Editing a minibinder against bacterial serine acetyltransferase

The target is bacterial serine acetyltransferase.

Target sequence: MGENFFIDHGTGVVIGETCVIGSRVKIYQGVTLGAKSFELDEKGNPVKGIKRHPNIEDDVIIYSGATILGGDTTIGHHSVIGGNVWLTASVEPYSTVYNAQPSPIIKK

Starting binder: SLSQYEQALIKAEQILTPKERRRFEKVMEPRMDKLDEEDLVDLALSFMNKAIEKRRAAEAAAAAAAQQ

Modelled complex:
């Protein structure tokens, strides 16, 4: 982890062991930095020793409940990931990612 | 405090439909005694990601059909 890593309200945070996290990153509660896929070898055992969790560059803020998956997924520096975002692709530095806010669907 | 696997299970409960949860349980149950916690978390998230991708694809197809 880089310098000045900060977890605010750190309850419910999942950080995969192959994550690379830069300096001055803020991660709020319920954030998950995890694997996008799960691979088995020919014997049915997990493939070990591979990069499978995201890379978070410097000065990124990840708001509550966001999920970022994949070892090749990089969140470019100074980006903001909004709450409850589900993200499996890289974003360029200085990006803001947030969910569209659809109206609720009410079934009978 | 909750383990990382328990955190993943909470997210699965929030995200998966009842049908998807039954399939999730069938995938996870036989592996509980065979995988370490990090692998269980990774497997759980992989399942959830596949479910989300299927929903997004279905939503995109429905939106495209509605425009025709």
């Amino acid at each position: 982890m880089g310098e000045n890593f900060f977890i605010d309200h750190g309850t419910g945070v999942v950080i995969g062991e192959t994550c690379v996290i830069g300096s001055r990153v803020k991660i709020y509660q319920g954030v998950t930095l995890g694997a996008k896929s799960f691979e088995l070898d020919e014997k049915g055992n997990p493939v070990k020793g591979i990069k499978r969790h995201p890379n978070i560059e410097d000065d990124v803020i990840i708001y509550s409940g966001a999920t970022i998956l994949g070892g090749d997924t990089t969140i470019g520096h100074h980006s903001v990931i909004g709450g409850n975002v589900w993200l499996t692709a890289s974003v360029e530095p200085y990006s803001t990612v947030y969910n569209a806010q659809p109206s609720p669907i009410i079934k009978k | 405090s909750l383990s990382q696997y328990e955190q993943a299970l909470i997210k699965a409960e929030q995200i998966l439909t009842p049908k998807e949860r039954r399939r999730f349980e069938k995938v996870m149950e036989p592996r509980m005694d065979k995988l370490d916690e990090e692998d269980l978390v990774d497997l759980a998230l992989s399942f959830m990601n596949k479910a989300i991708e299927k929903r997004r694809a279905a939503e995109a197809a429905a939106a495209a059909a509605a425009q025709q």

All structures and outcomes here are computed predictions, and none has been tested in the laboratory.

1. Q: What does E38F/D39E do in the binder's third helix? E38 touches the target's E17, hydrogen bonding to its backbone despite their like charges. D39 lies against target F38 and P46 and forms salt bridges with K48 and R52.

A: Predicted binding is weaker. The phenylalanine finds no steady partner, and E39 keeps the packing and K48 but loses R52. Binder D36 and D42 also lose their salt bridges, so a disturbed charge network may be responsible.

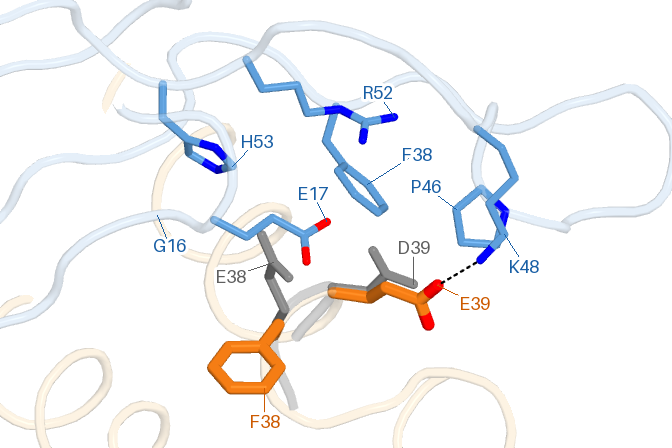
D39E and E38F near target E17, K48 and R52, with old side chains gray, new ones orange and target residues blue. Only one of the repeated predictions is pictured each time, with dashes for its possible hydrogen bonds; only those that persist from model to model count as bonds in the text.

2. Q: How does L43M/N49T fare, also in helix 3? L43 rests on target F38, while N49 touches target L69 and hydrogen bonds to W86 and the K36 backbone.

A: Computed binding goes down. M43 still meets target F38, but T49 only leans on K36. Threonine may be too short to make the asparagine's hydrogen bonds.

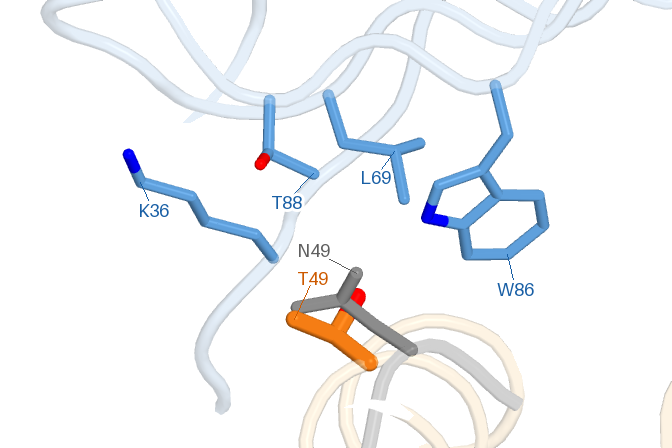
N49T beside target K36, L69 and W86.

3. Q: What follows from D42W/L45W/R56I along helix 3? D42 touches target A35 and F38, pairs with R52 and hydrogen bonds to H53. L45 covers target T32, G34 and L69, and R56 bonds to the W86 backbone.

A: Predicted binding is far weaker, and the binder cannot be placed reliably. The tryptophans may crowd the interface, and the charge facing R52 is gone, but no single edit can be blamed.

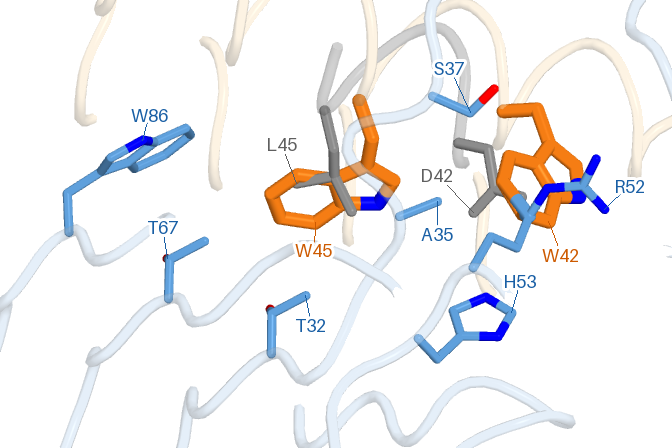
D42W and L45W near target T32, R52 and H53.

4. Q: What about E38Q/L45P in the same helix, where E38 meets target E17 and L45 covers T32, G34 and L69?

A: The pair is computed to be unfavorable. Q38 stays against target E17 without the backbone bond, and P45 reaches only L69. Binder K11 gains hydrogen bonds, while N49 and R56 lose theirs to target W86. Proline probably strains the helix as well as covering less surface.

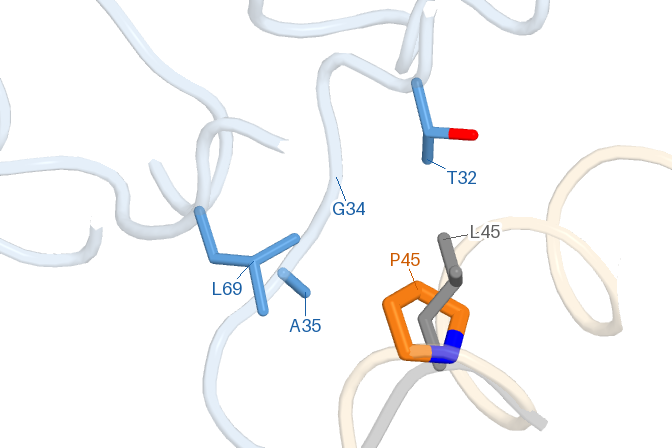
L45P opposite target T32, G34 and L69.

5. Q: What happens with Q7L/N49K/I52M? Q7, in helix 1, lies on target G12 and V14. In helix 3, N49 bonds to target K36 and W86, and I52 rests against W86.

A: The variant is predicted to destabilize the complex. L7 and M52 keep their predecessors' partners, whereas K49 lies along target K36, L69 and T88 without hydrogen bonding. As with threonine, losing the asparagine's bonds is a plausible cause.

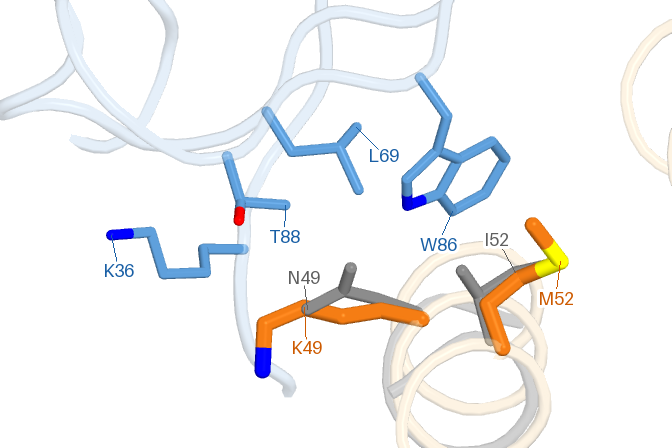
N49K and I52M around target K36, W86 and T88.

6. Q: How does K11N/S46H/M48V turn out? K11, in helix 1, hydrogen bonds to target T67 and the G65 backbone. In helix 3, S46 touches target S37 and F38, bonding to the latter's backbone, and M48 contacts W86.

A: Computed binding drops sharply, leaving no trustworthy model of the complex. Asparagine and valine may fall short of their partners, and histidine may fit poorly, but these remain guesses.

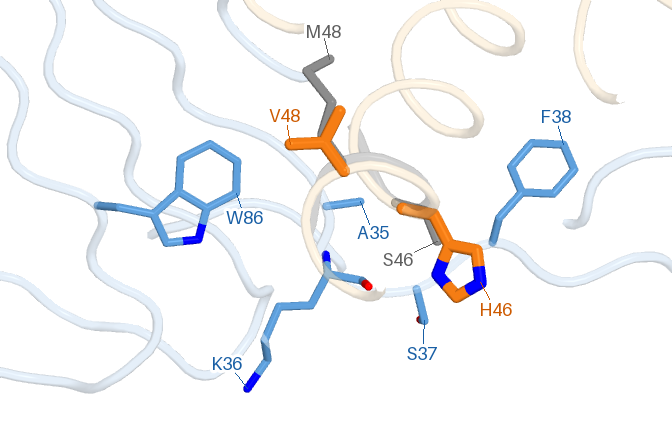
S46H and M48V near target S37, F38 and W86.

7. Q: What comes of adding positive charge to helix 3 with E38R/S46K? E38 faces target E17, and S46 sits against target S37 and F38.

A: Predicted binding is weaker, even though R38 forms a salt bridge with target E17. K46 keeps the serine's contacts and adds target K36, but binder N49 and R56 lose their backbone bonds to the target. Those losses may outweigh the new charge pair.

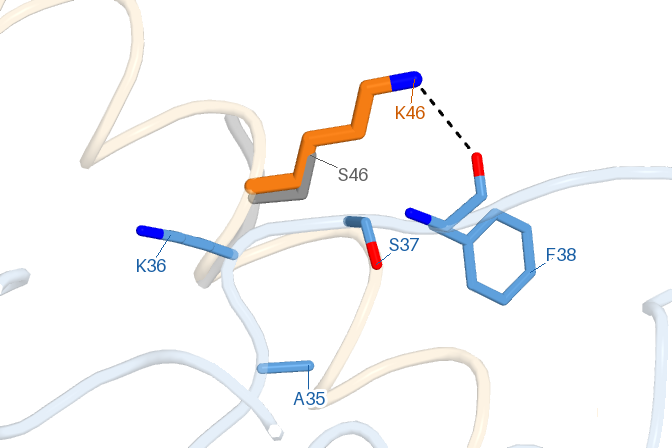
S46K beside target K36, S37 and F38.

8. Q: What is the effect of Q4N/Q14R in helix 1? Q4 touches target V14, and Q14 has no steady partner.

A: The pair is predicted to stabilize the complex and becomes the working design. N4 stays on target V14, and R14 makes no lasting contact here. Binder K11 gains a bond to the target's G30 backbone, while E38 loses its bond to E17. Helix 1 may sit better, though neither edit can be singled out.

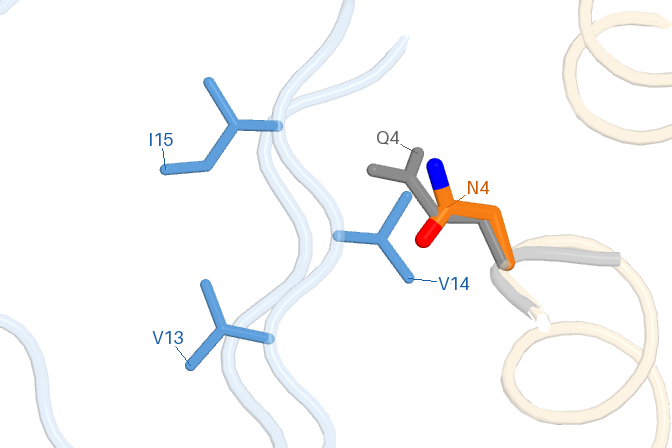
Q4N next to target V13, V14 and I15.

9. Q: How does L35A/E38R compare with this working design? L35, in the loop before helix 3, lies on target F38 and P46, and E38 touches target E17.

A: Computed binding goes down. R38 again pairs with target E17, but A35 loses the leucine's contacts. Binder D36 also parts from target K48, and S46 from target F38. The smaller side chain probably leaves this target loop less well covered.

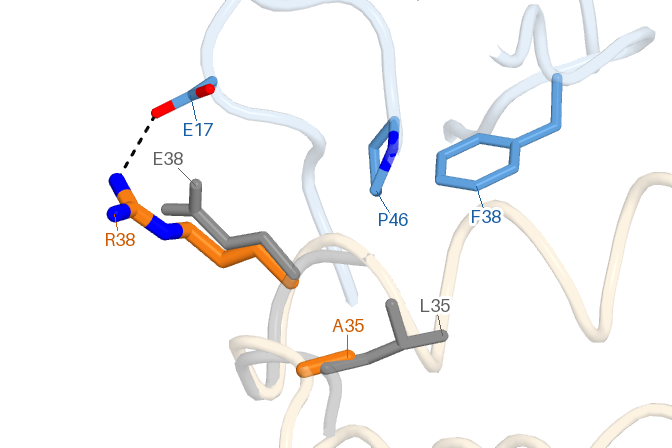
E38R and L35A near target E17, F38 and P46.

10. Q: Where does D42M/M48F lead? In helix 3, D42 engages target A35, F38, R52 and H53, and M48 leans on target W86.

A: The edits are computed to be strongly unfavorable, and no dependable binding arrangement emerges. Both variants replacing D42 have fared this way, suggesting that its small acidic side chain matters, although each carried other edits.

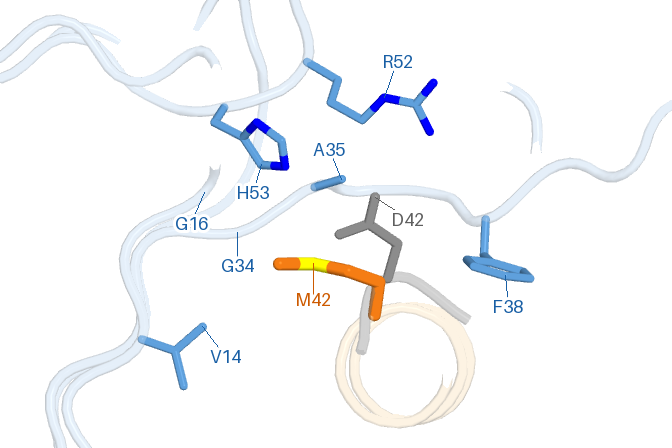
D42M among target A35, F38, R52 and H53.

11. Q: What does V41I/S46D do in helix 3? V41 only grazes target V14, while S46 touches target S37 and F38 and bonds to the F38 backbone.

A: Predicted binding is about the same, so the edits are not kept. I41 has no steady partner, and D46 reproduces the serine's contacts. Gains elsewhere, including a bond from binder R14 to target N84, may balance lost packing on target E17, F38 and P46.

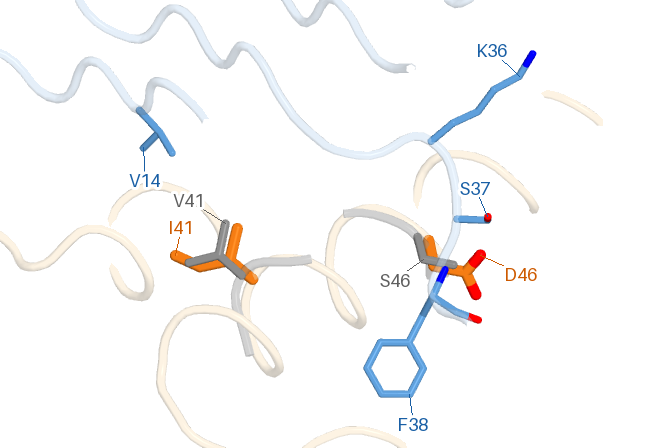
S46D and V41I near target V14, S37 and F38.

12. Q: What results from Q7L/A51L/Q67H? Q7 lies on target G12 and V14, while A51 and Q67, in helix 3, have no regular target contact.

A: Predicted binding is stronger, and the working design takes on these edits. L7 keeps the same partners, and L51 and H67 gain none. Binder K11 adds a bond to target T32, while S46 lets go of target F38 and R56 loses its W86 bond. Leucine may suit the nonpolar V14, but Q7L also appeared in the weaker variant 5, so its own contribution is uncertain.

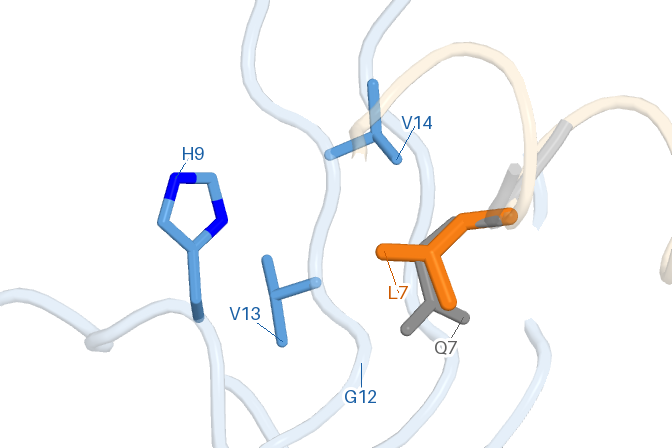
Q7L against target G12 and V14.

13. Q: How does D39M/L43W fare in helix 3? Both old residues touch target F38, and D39 also contacts P46 and pairs with K48.

A: The variant is predicted to destabilize the complex. W43 reaches target L40 as well as F38, but M39 merely rests on P46 and K48. Binder K11 also loses target T32. The extra nonpolar contact apparently does not repay the lost polar ones.

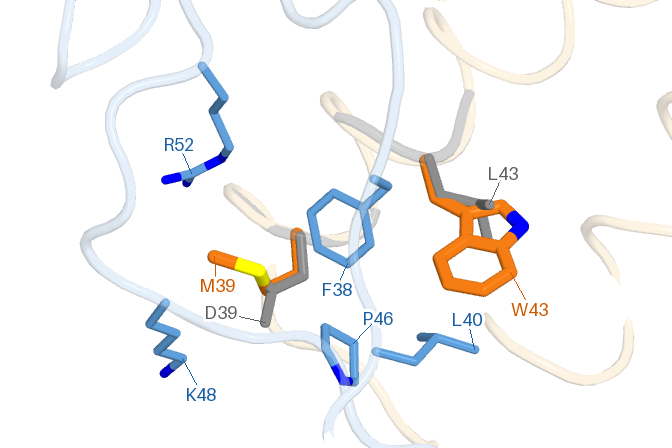
D39M and L43W near target F38, L40 and K48.

14. Q: What about A8V/M32E, in helices 1 and 2 respectively, where neither old residue steadily touches the target?

A: Computed binding goes up, and this becomes the working design. Neither new residue engages the target, so the contacts do not explain the gain. An effect on the binder's own fold is possible.

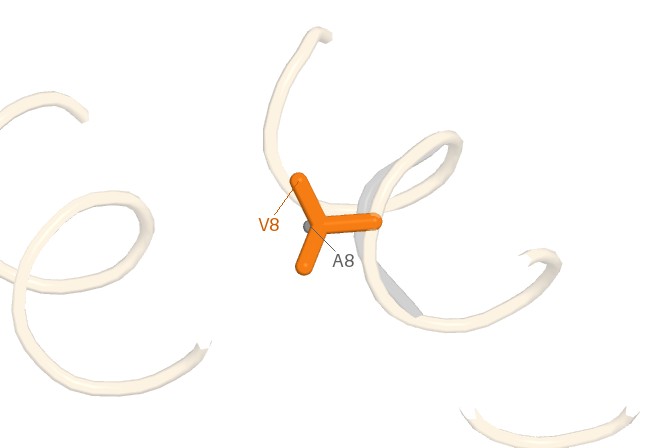
A8V, with no target residue close enough to be drawn.

15. Q: What happens with K11M/R14S/R56Y? In helix 1, K11 now bonds to target T32, T67 and the G30 and G65 backbones, and R14 bonds to N84. R56, in helix 3, just brushes target W86.

A: Predicted binding is much weaker. M11 lies against target T32 and W86, while S14 and Y56 have no steady partners. Methionine cannot donate the lysine's hydrogen bonds, a likely cost compounded by losing the bond to N84.

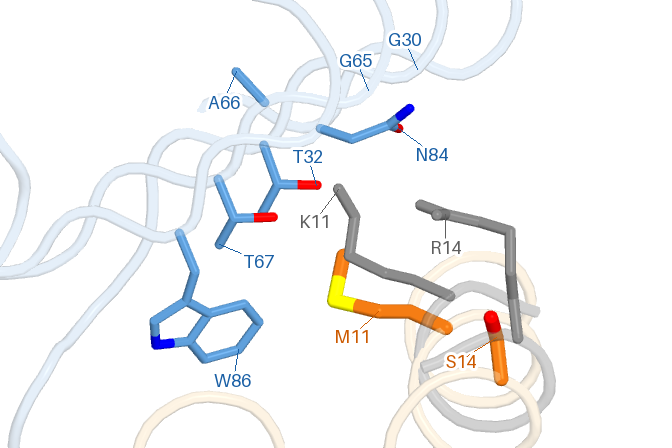
K11M and R14S facing target T32, T67 and N84.

16. Q: How does K11Q/D39W turn out? K11 holds target G30, T32, G65 and T67, while D39 touches target F38 and P46 and pairs with K48.

A: It is computed to be unfavorable. Q11 only skims target G30 and T32. W39 spreads over target F38, P46, K48 and R52, but neither it nor binder D36 forms a salt bridge with K48. Broader packing and new backbone bonds from binder R14 and R56 seem insufficient compensation.

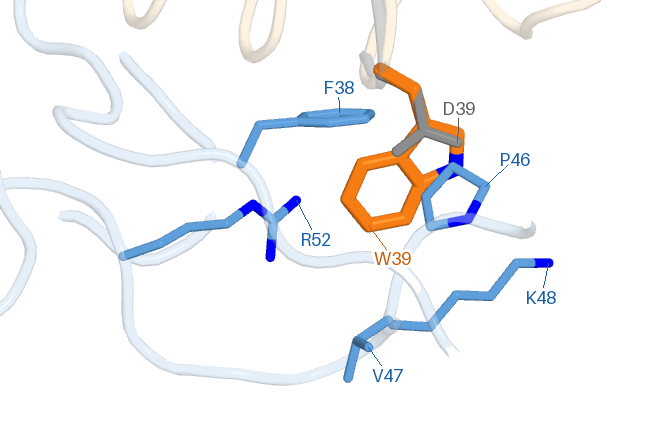
D39W alongside target F38, P46, K48 and R52.

17. Q: What does D36N/E38D change? D36, in the loop before helix 3, pairs with target K48, and E38 touches the like-charged target E17.

A: Computed binding is essentially unchanged, and the working design stays as it is. N36 hardly reaches target K48, and D38 remains near E17 without resting on it. These contacts may matter little, or the effects may cancel.

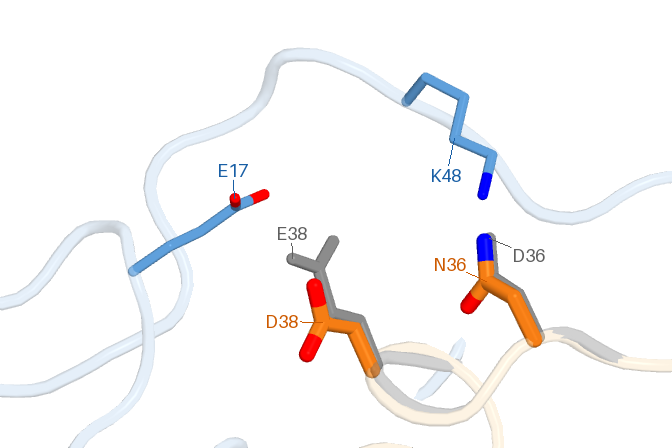
E38D and D36N near target E17 and K48.

18. Q: What follows from N4Q/M48Q? N4, in helix 1, touches target V14 and now hydrogen bonds to H9. M48, in helix 3, rests on target W86.

A: Predicted binding is weaker. Q4 keeps target V14 but loses H9, and Q48 still meets W86. The missing bond, or a polar amide replacing methionine against the aromatic ring, could account for the drop.

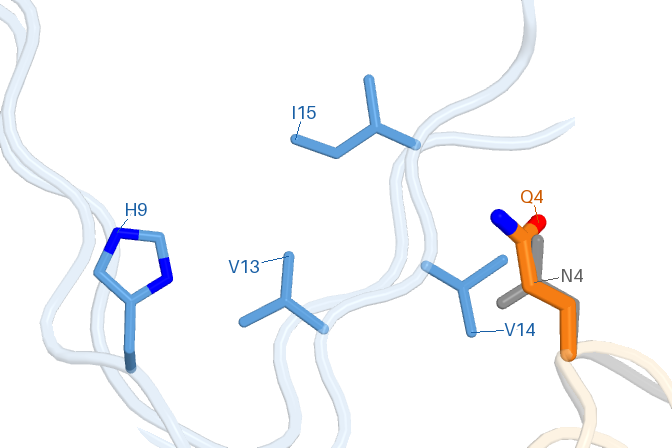
N4Q beside target H9 and V14.

The best design overall is variant 14, which carries Q4N/Q7L/A8V/Q14R/M32E/A51L/Q67H. Its predicted binding is far stronger than that of the starting binder, and its interface is modelled with confidence.

Final binder: SLSNYELVLIKAERILTPKERRRFEKVMEPREDKLDEEDLVDLALSFMNKLIEKRRAAEAAAAAAAHQ

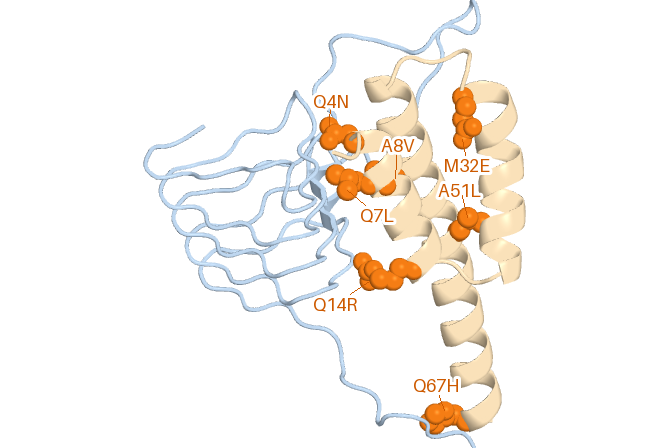
The final complex, with the target pale blue, the binder pale orange and side chains that differ from the start as orange spheres.

What does this target want from a binder? In helix 1, the predictions favor a long hydrogen bond donor, K11, reaching target G30, T32, G65 and T67. Around it, binder N4 bonds to target H9, R14 bonds to N84, and L7 covers G12 and V14. In helix 3, they favor short acidic side chains, with D42 facing target R52 and H53, and D39 facing K48.

They also favor nonpolar cover: binder I15, M48 and I52 on target W86, L45 on T32 and L69, L43 on F38, and L35 on P46. Binder N49 adds an amide that bonds to W86. Aspartate appears tolerated at binder position 46, and D36N/E38D makes little difference.

The predictions argue against replacing K11 or N49, trading D39 or D42 for nonpolar bulk, putting proline or tryptophan at position 45, or shrinking L35. Variants pairing R38 with target E17 bring no predicted gain. Since every variant combines edits, these preferences are inferences, and the computed improvements come from keeping the central contacts while editing around them.